Reading a nanobody interface on a NusG-like domain, one change at a time

The target is the NusG-like N-terminal domain-containing protein from Flavobacteriales, perhaps one domain of a longer chain. The binder is a nanobody, a single antibody domain that grips mainly through three loops, CDR1 to CDR3. Both chains are numbered sequentially, not by an antibody scheme.

Target sequence: MNTKNWFVLHTKPRNELKVTERLSAIGIEVYAPTRLEVRQWSDRSKKVEVPLLPSMVLVHLDEQDTSKVFQVTGVVRYLFEQGKRACISNDEVLAMKCYLENKFNIEVKNLSEGDIINVPLLNQDAKILKLQGKKCMARLQSLGAVVSFQLS

Starting nanobody: DVQLVESGGGLVQPGGSLRLSCAYSGSTFGITTMDWYRQAPGKERELVAGITIRRFGSADSTNYADSVKGRFTISRDSAKNTVYLQMNSLKPEDTAVYYCNADWGAYDEAYDYWGQGTQVTVSS

Predicted starting complex, target first:
Amino acid sequence: MNTKNWFVLHTKPRNELKVTERLSAIGIEVYAPTRLEVRQWSDRSKKVEVPLLPSMVLVHLDEQDTSKVFQVTGVVRYLFEQGKRACISNDEVLAMKCYLENKFNIEVKNLSEGDIINVPLLNQDAKILKLQGKKCMARLQSLGAVVSFQLS
Amino acid sequence: DVQLVESGGGLVQPGGSLRLSCAYSGSTFGITTMDWYRQAPGKERELVAGITIRRFGSADSTNYADSVKGRFTISRDSAKNTVYLQMNSLKPEDTAVYYCNADWGAYDEAYDYWGQGTQVTVSS
Repeated sequence: MNTKNWFVLHTKPRNELKVTERLSAIGIEVYAPTRLEVRQWSDRSKKVEVPLLPSMVLVHLDEQDTSKVFQVTGVVRYLFEQGKRACISNDEVLAMKCYLENKFNIEVKNLSEGDIINVPLLNQDAKILKLQGKKCMARLQSLGAVVSFQLS
Repeated sequence: DVQLVESGGGLVQPGGSLRLSCAYSGSTFGITTMDWYRQAPGKERELVAGITIRRFGSADSTNYADSVKGRFTISRDSAKNTVYLQMNSLKPEDTAVYYCNADWGAYDEAYDYWGQGTQVTVSS
């Protein structure tokens, strides 16, 4: 039986990468997905990392070790839902990785911008931001991340 | 700050092989690309090979100068914080000082860092 769970950890804004580095240095497994954005400088470009989970990182910890994160500068608090520390299963984190990579097709009929759906396999509610043909963008309500998927 | 240390240069006969290493340290979570450049005496510094580092979802991607395609291979060992340049079928025109370069970027900040260089000499 796996005794570690994924917890959602709030960070100070623009500290996601620093917190990830610091937590990793003390042996904590961290999930802090980023995208590369191209920034134009004069006649050349550079790539910069931008977090996909603004002001949040996921940490993989035993329940008894959850307080260890607070020795790291830039950590604010855990996310709580329904009176408990928000916990994401290993399978749901795997699904999140797939959604953030735009790898899922889902069947949802009569979808409009502003609708709220439960995202399949992720068990998260999301608000539809944009529909463009069969492509859909939605914001996860609890985590704030924007995911993309195809409509079948 | 990011620090880069090259190693693996030396003297080799035409047709030989060398493997260059670039160890990187410091604030590594912001490194987005690692490149190898070279500069022969009296010539401009030129890009040889590059690797774009992907920490989530995608595999790293690579690119090569036309003059080295099929002969040189860039790779990364993230556990060792090291980028390699495997150089096969070396020619006298590959003689140069080889430099490691890292682009660092996060949010609205971007910097680049250079190593000290390592000499590669291809001569009979």

The structures are modelled, and every effect on binding described here comes from a computed judgement of the interface, not from an experiment.

In the starting model, CDR3 does much of the holding. Binder Y107 packs on target R14, L17 and P51 and hydrogen-bonds with E16, while binder D103 and D108 form salt bridges with target K46 and R14. In CDR1, F29 rests on target T20 and E21, and T32 sits against L36, K47 and V48. In CDR2, R55 pairs with target E49 and F56 covers Y31 and P33. Each step below alters the best design so far, called the reference.

1. Is the S58R, Y107D, A110Q variant predicted to bind the target more strongly? Yes, it is predicted to bind better, and it becomes the reference. In CDR2, S58 hardly meets target E101, whereas R58 packs on it and forms a salt bridge. In CDR3, D107 gives up Y107's contact with P51 but pairs with K18 and hydrogen-bonds to the backbone of E16, L17 and K18, despite sitting near E16's like charge. Q110 packs on W41 and V48, where A110 touched W41 and K46. The new charge pairs plausibly help, though the three changes are not separated.

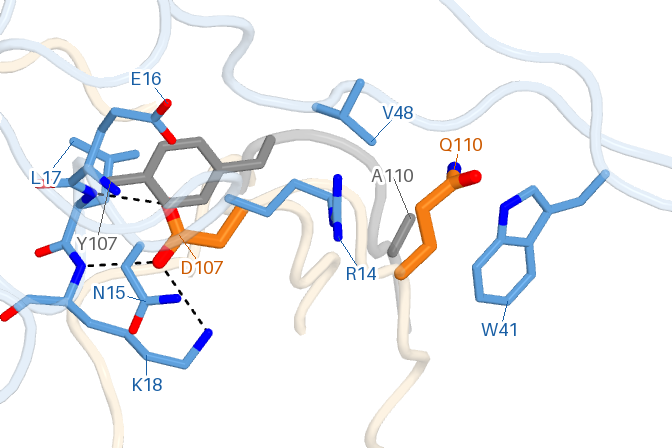
Close-up of Y107D and A110Q, with the old side chains gray, the new ones orange and target residues R14, N15, E16, L17, K18, W41 and V48 blue. These views use one predicted model apiece and draw its polar contacts as dashes; the description keeps to bonds found in a majority of the models.

2. Should we worry that F56Y with D107L might wreck binding? Yes, binding is predicted to be far worse, so the reference stays. The variant has no trustworthy modelled placement, so only the old contacts can be read. F56, in CDR2, packs on target T20, Y31 and A32; D107 holds K18 and the nearby backbone. Leucine has no charge or polar group to replace that hold, a likely part of the loss.

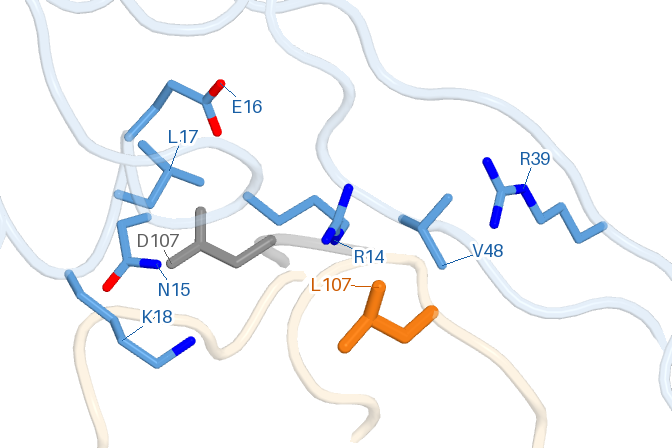
Close-up of D107L laid onto the earlier design's pose, with target residues R14, N15, E16, L17, K18, R39 and V48.

3. Rate F29W plus D112W: helps, hurts, or neutral? Hurts, and by a large predicted margin; neither change is kept. F29 in CDR1 packs on target L17, K18 and E21. D112, late in CDR3, packs on W41 and forms salt bridges with R44 and K46. Tryptophan is uncharged, so the D112 change probably costs those pairings, but the F29 change may also contribute.

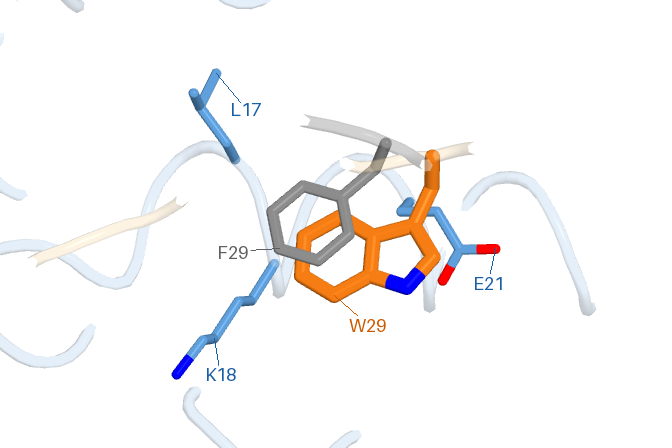
Close-up of F29W, with target residues L17, K18 and E21.

4. Is the variant with F29L and Q110Y predicted to bind more strongly? No, it appears to bind far more weakly, and the reference is unchanged. F29 lies on target L17, K18 and E21, and Q110 on W41 and V48. Leucine is still greasy and tyrosine can still pack, so the old contacts do not explain so large a drop.

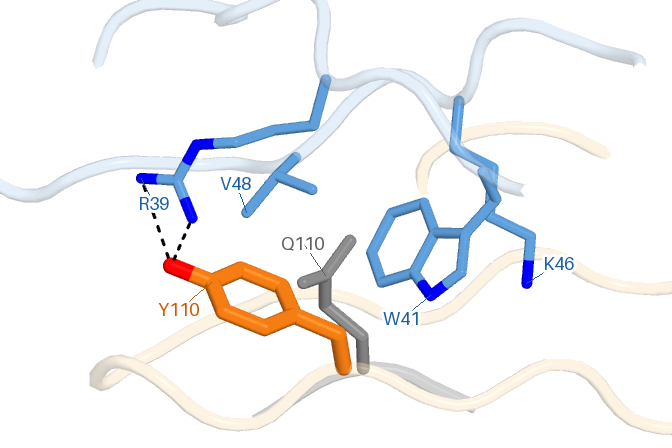
Close-up of Q110Y, with target residues R39, W41, K46 and V48.

5. Might F29E, D103S and E109D together wreck binding? Yes, the prediction is far worse, and all three are dropped. F29 packs beside target E21, D103 in CDR3 forms a salt bridge with K46, and E109 only grazes K18. Putting glutamate near E21 probably brings like charges together, while serine cannot keep the charge pair with K46. The step cannot say which change matters most.

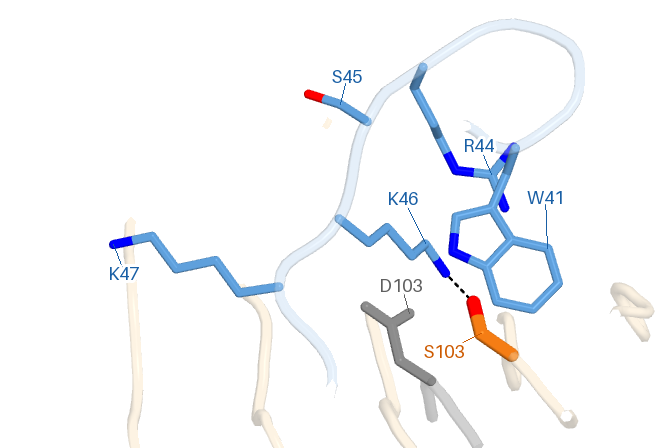
Close-up of D103S, with target residues W41, R44, S45, K46 and K47.

6. How would you rate G105V with D107Y: helpful, harmful, or neutral? Harmful, with binding predicted to fall far below the reference, which stays. G105 in CDR3 shares a backbone-to-backbone hydrogen bond with target E49. D107 pairs with K18, and tyrosine, the starting residue here, has no negative charge to do so. That loss may contribute, but valine's added bulk at 105 is an equally open suspect.

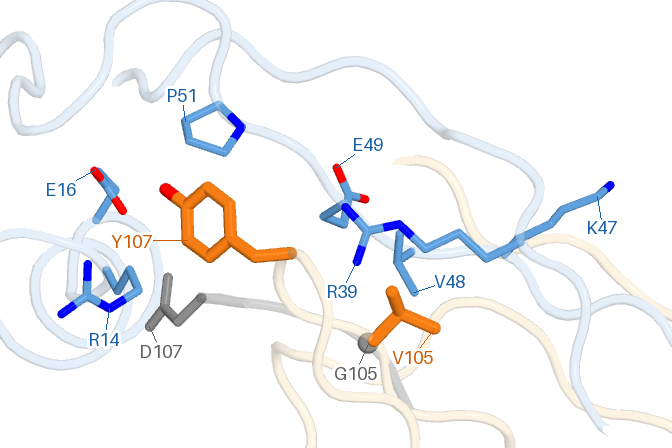
Close-up of D107Y and G105V laid onto the earlier design's pose, with target residues R14, E16, R39, K47, V48, E49 and P51.

7. Is the N101Y, D107L, D108L variant expected to bind more strongly? No, it is predicted to bind far more weakly, so nothing carries forward. N101 has no steady target contact. D107 pairs with target K18, and its neighbor D108 packs on R14 and pairs with R39. Two leucines remove two negative charges from a patch rich in positive ones, the likeliest reading of the loss.

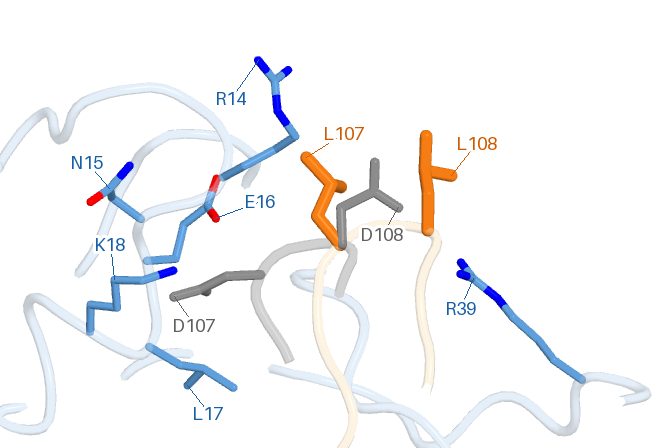
Close-up of D107L and D108L laid onto the earlier design's pose, with target residues R14, N15, E16, L17, K18 and R39.

8. Should T32S and D107E cause concern? Yes, binding is predicted to be far worse, and the reference holds. T32 in CDR1 packs on target L36, K47 and V48, and its side chain hydrogen-bonds to K47's backbone. D107 reaches K18 and three backbone positions. Glutamate keeps the charge but is longer, so charge alone may not be enough at 107; serine's smaller size at 32 could also matter.

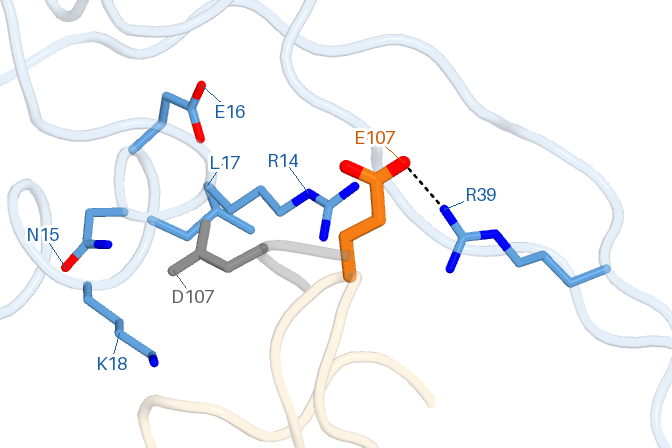
Close-up of D107E, with target residues R14, N15, E16, L17, K18 and R39.

9. Do R55N, F56W and Y111H help, hurt, or make no difference? They hurt, with a large predicted loss, and are set aside. R55 has only light contact with target L17, T20 and E49, and Y111 only brushes W41. F56 is the busier residue, packing on T20, Y31 and A32. Tryptophan's greater bulk may fit poorly there, though the other two changes cannot be cleared.

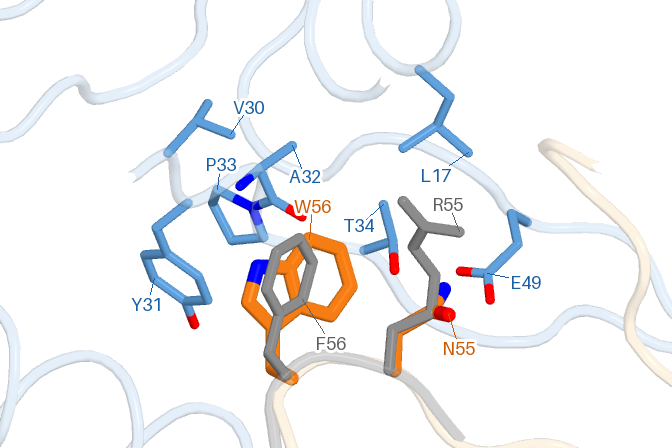
Close-up of F56W and R55N laid onto the earlier design's pose, with target residues L17, V30, Y31, A32, P33, T34 and E49.

10. Is the T28N, R58Y variant predicted to bind more strongly? No, it appears to bind far more weakly, and the reference remains. T28 in CDR1 makes no steady contact with the target. R58 packs on target E101 and forms a salt bridge with it. Tyrosine has no positive charge to offer E101, which likely accounts for some of the drop.

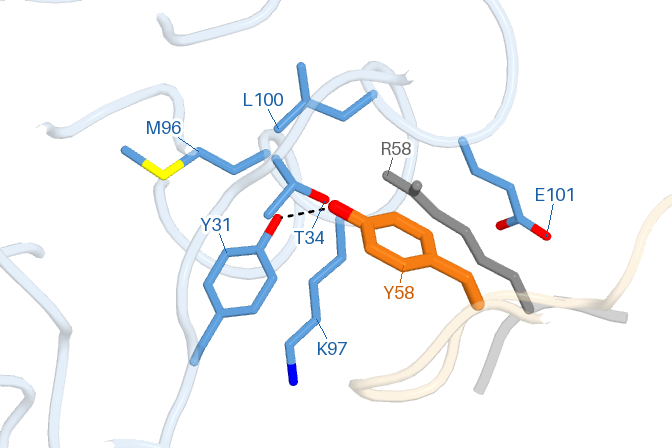
Close-up of R58Y, with target residues Y31, T34, M96, K97, L100 and E101.

11. Could D103S and A106L wreck binding? No, they are predicted to improve it, and this variant becomes the reference. S103 loses the salt bridge with target K46 and barely meets it. L106, also in CDR3, packs on L17, K18 and E21, where A106 reached only L17. Around them, R55 pairs with E49 and D108 with K18, while F29 shifts from L17 and K18 to T20. Leucine's larger greasy surface plausibly outweighs the lost charge pair.

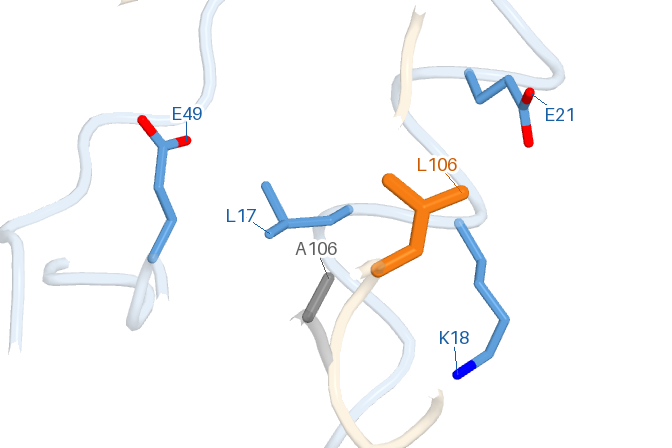
Close-up of A106L, with target residues L17, K18, E21 and E49.

12. Rate F56W with D112P: helps, hurts, or neutral? Hurts, with binding predicted to be far worse, so the reference stands. F56 now packs on target Y31 and A32, and D112 forms salt bridges with R44 and K46. Proline cannot supply D112's charge, a probable cost, while the larger ring at 56 may add to it.

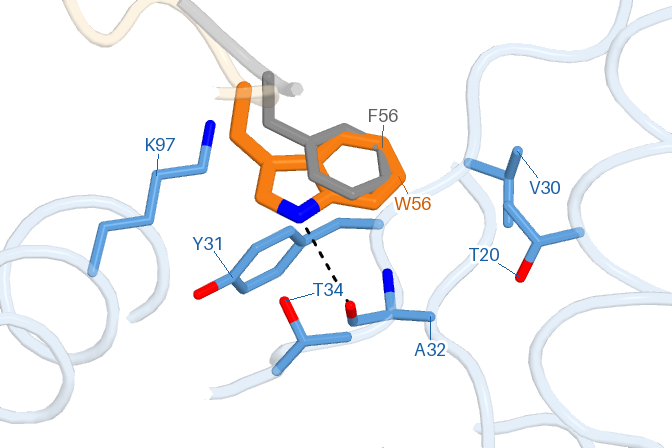
Close-up of F56W, with target residues T20, V30, Y31, A32, T34 and K97.

13. Is the F29H, T32Y, D107V variant predicted to bind more strongly? No, it is expected to bind far more weakly, and none of it is kept. F29 packs on target T20 and E21, T32 on K47, and D107 pairs with K18 while hydrogen-bonding to nearby backbone. Valine can do neither of D107's jobs, a likely contributor alongside two untested CDR1 changes.

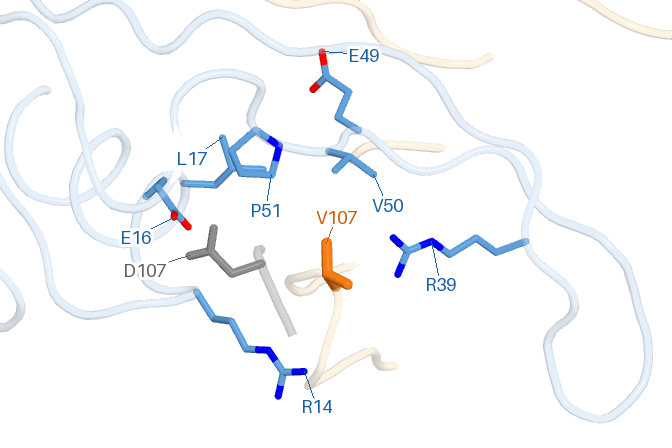
Close-up of D107V, with target residues R14, E16, L17, R39, E49, V50 and P51.

14. Is there reason to fear E109Y, Q110P and D112A? Yes, the predicted loss is large, and the reference is retained. E109 barely reaches target K18, Q110 packs on W41 and V48, and D112 forms salt bridges with R44 and K46. Alanine leaves those two positive residues without their partner, which probably hurts, but three neighboring changes share the blame.

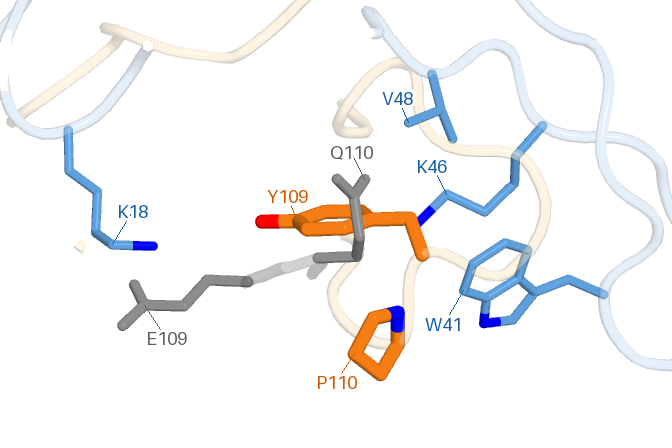
Close-up of E109Y and Q110P laid onto the earlier design's pose, with target residues K18, W41, K46 and V48.

15. Would F29V and F56Y help, hurt, or be neutral? Neutral: predicted binding is about the same, and the reference is not replaced. V29 keeps contact with target E21 but loses T20. Y56 still packs on Y31 and A32, and its side chain adds a hydrogen bond to A32's backbone. R55 pairs with E21, while D107 loses its salt bridge with K18. Gains and losses may roughly cancel.

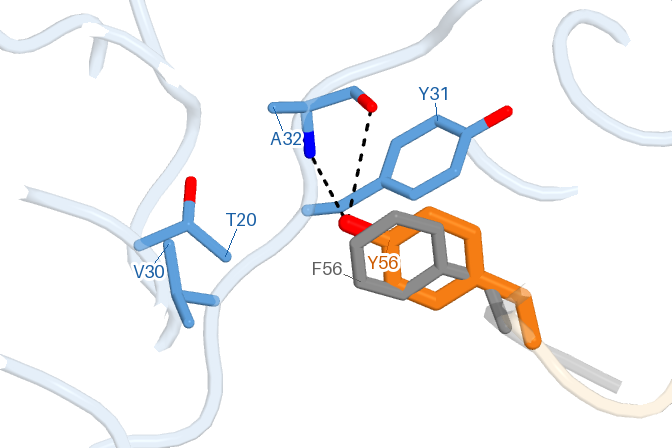
Close-up of F56Y in the variant that also carries F29V, with target residues T20, V30, Y31 and A32.

16. Is the M34V, F56Y variant predicted to bind more strongly? Yes, it appears to bind better, and it becomes the reference. Residue 34 in CDR1 has no steady target contact before or after. Y56 keeps F56's packing on target Y31 and A32 and adds the hydrogen bond to A32's backbone; R55 also packs on E49. The added bond is a plausible reason, but M34V could act indirectly.

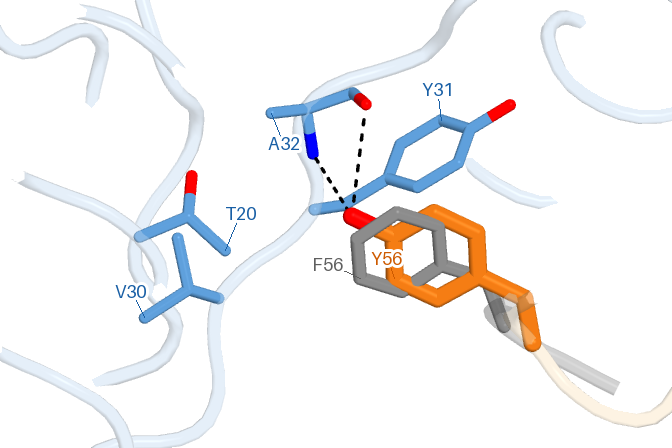
Close-up of F56Y in the variant that also carries M34V, with target residues T20, V30, Y31 and A32.

The design from step 16 is the overall best. It is predicted to bind far more strongly than the start, and its modelled interface is held with moderate confidence.

Final nanobody: DVQLVESGGGLVQPGGSLRLSCAYSGSTFGITTVDWYRQAPGKERELVAGITIRRYGRADSTNYADSVKGRFTISRDSAKNTVYLQMNSLKPEDTAVYYCNASWGLDDEQYDYWGQGTQVTVSS

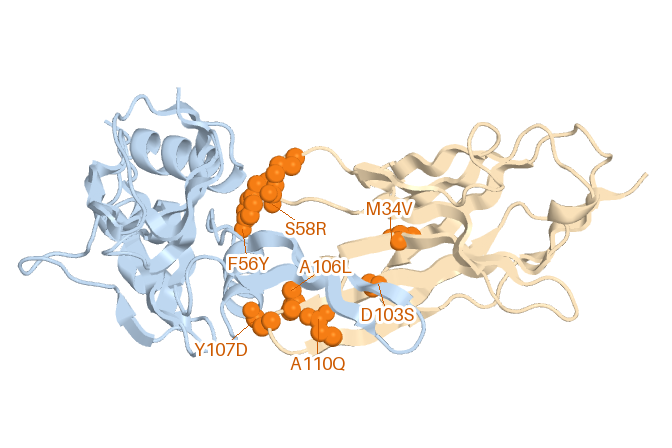
The whole final complex, with the target pale blue, the binder pale orange and the side chains that differ from the start shown as orange spheres.

What does this target want from a binder? The predictions favor matching its charges and covering its small greasy patches. At 107, aspartate suits target K18 and the backbone around it; every replacement tried there came with a large loss, even glutamate, though always alongside other changes. Keep a negative charge at 112 for R44 and K46, and at 108 for K18. Arginine at 58 answers E101, and arginine at 55 can answer E49.

For packing, leucine at 106 covers L17 and K18, and glutamine at 110 lies against W41 and V48. Position 56 favors an aromatic ring on Y31 and A32, with tyrosine adding a polar contact; tryptophan fared badly in both its combinations. Position 29 is less settled: phenylalanine stays in the best design, valine came out level in company with F56Y, and the other replacements all sat in losing sets. Threonine at 32 is best left alone on present evidence. The charge at 103 looks dispensable once leucine is at 106.

Above all, avoid removing charges that already have partners, or adding bulk where a residue already fits. Most changes were tried in groups, so these are leanings to test singly, not settled rules.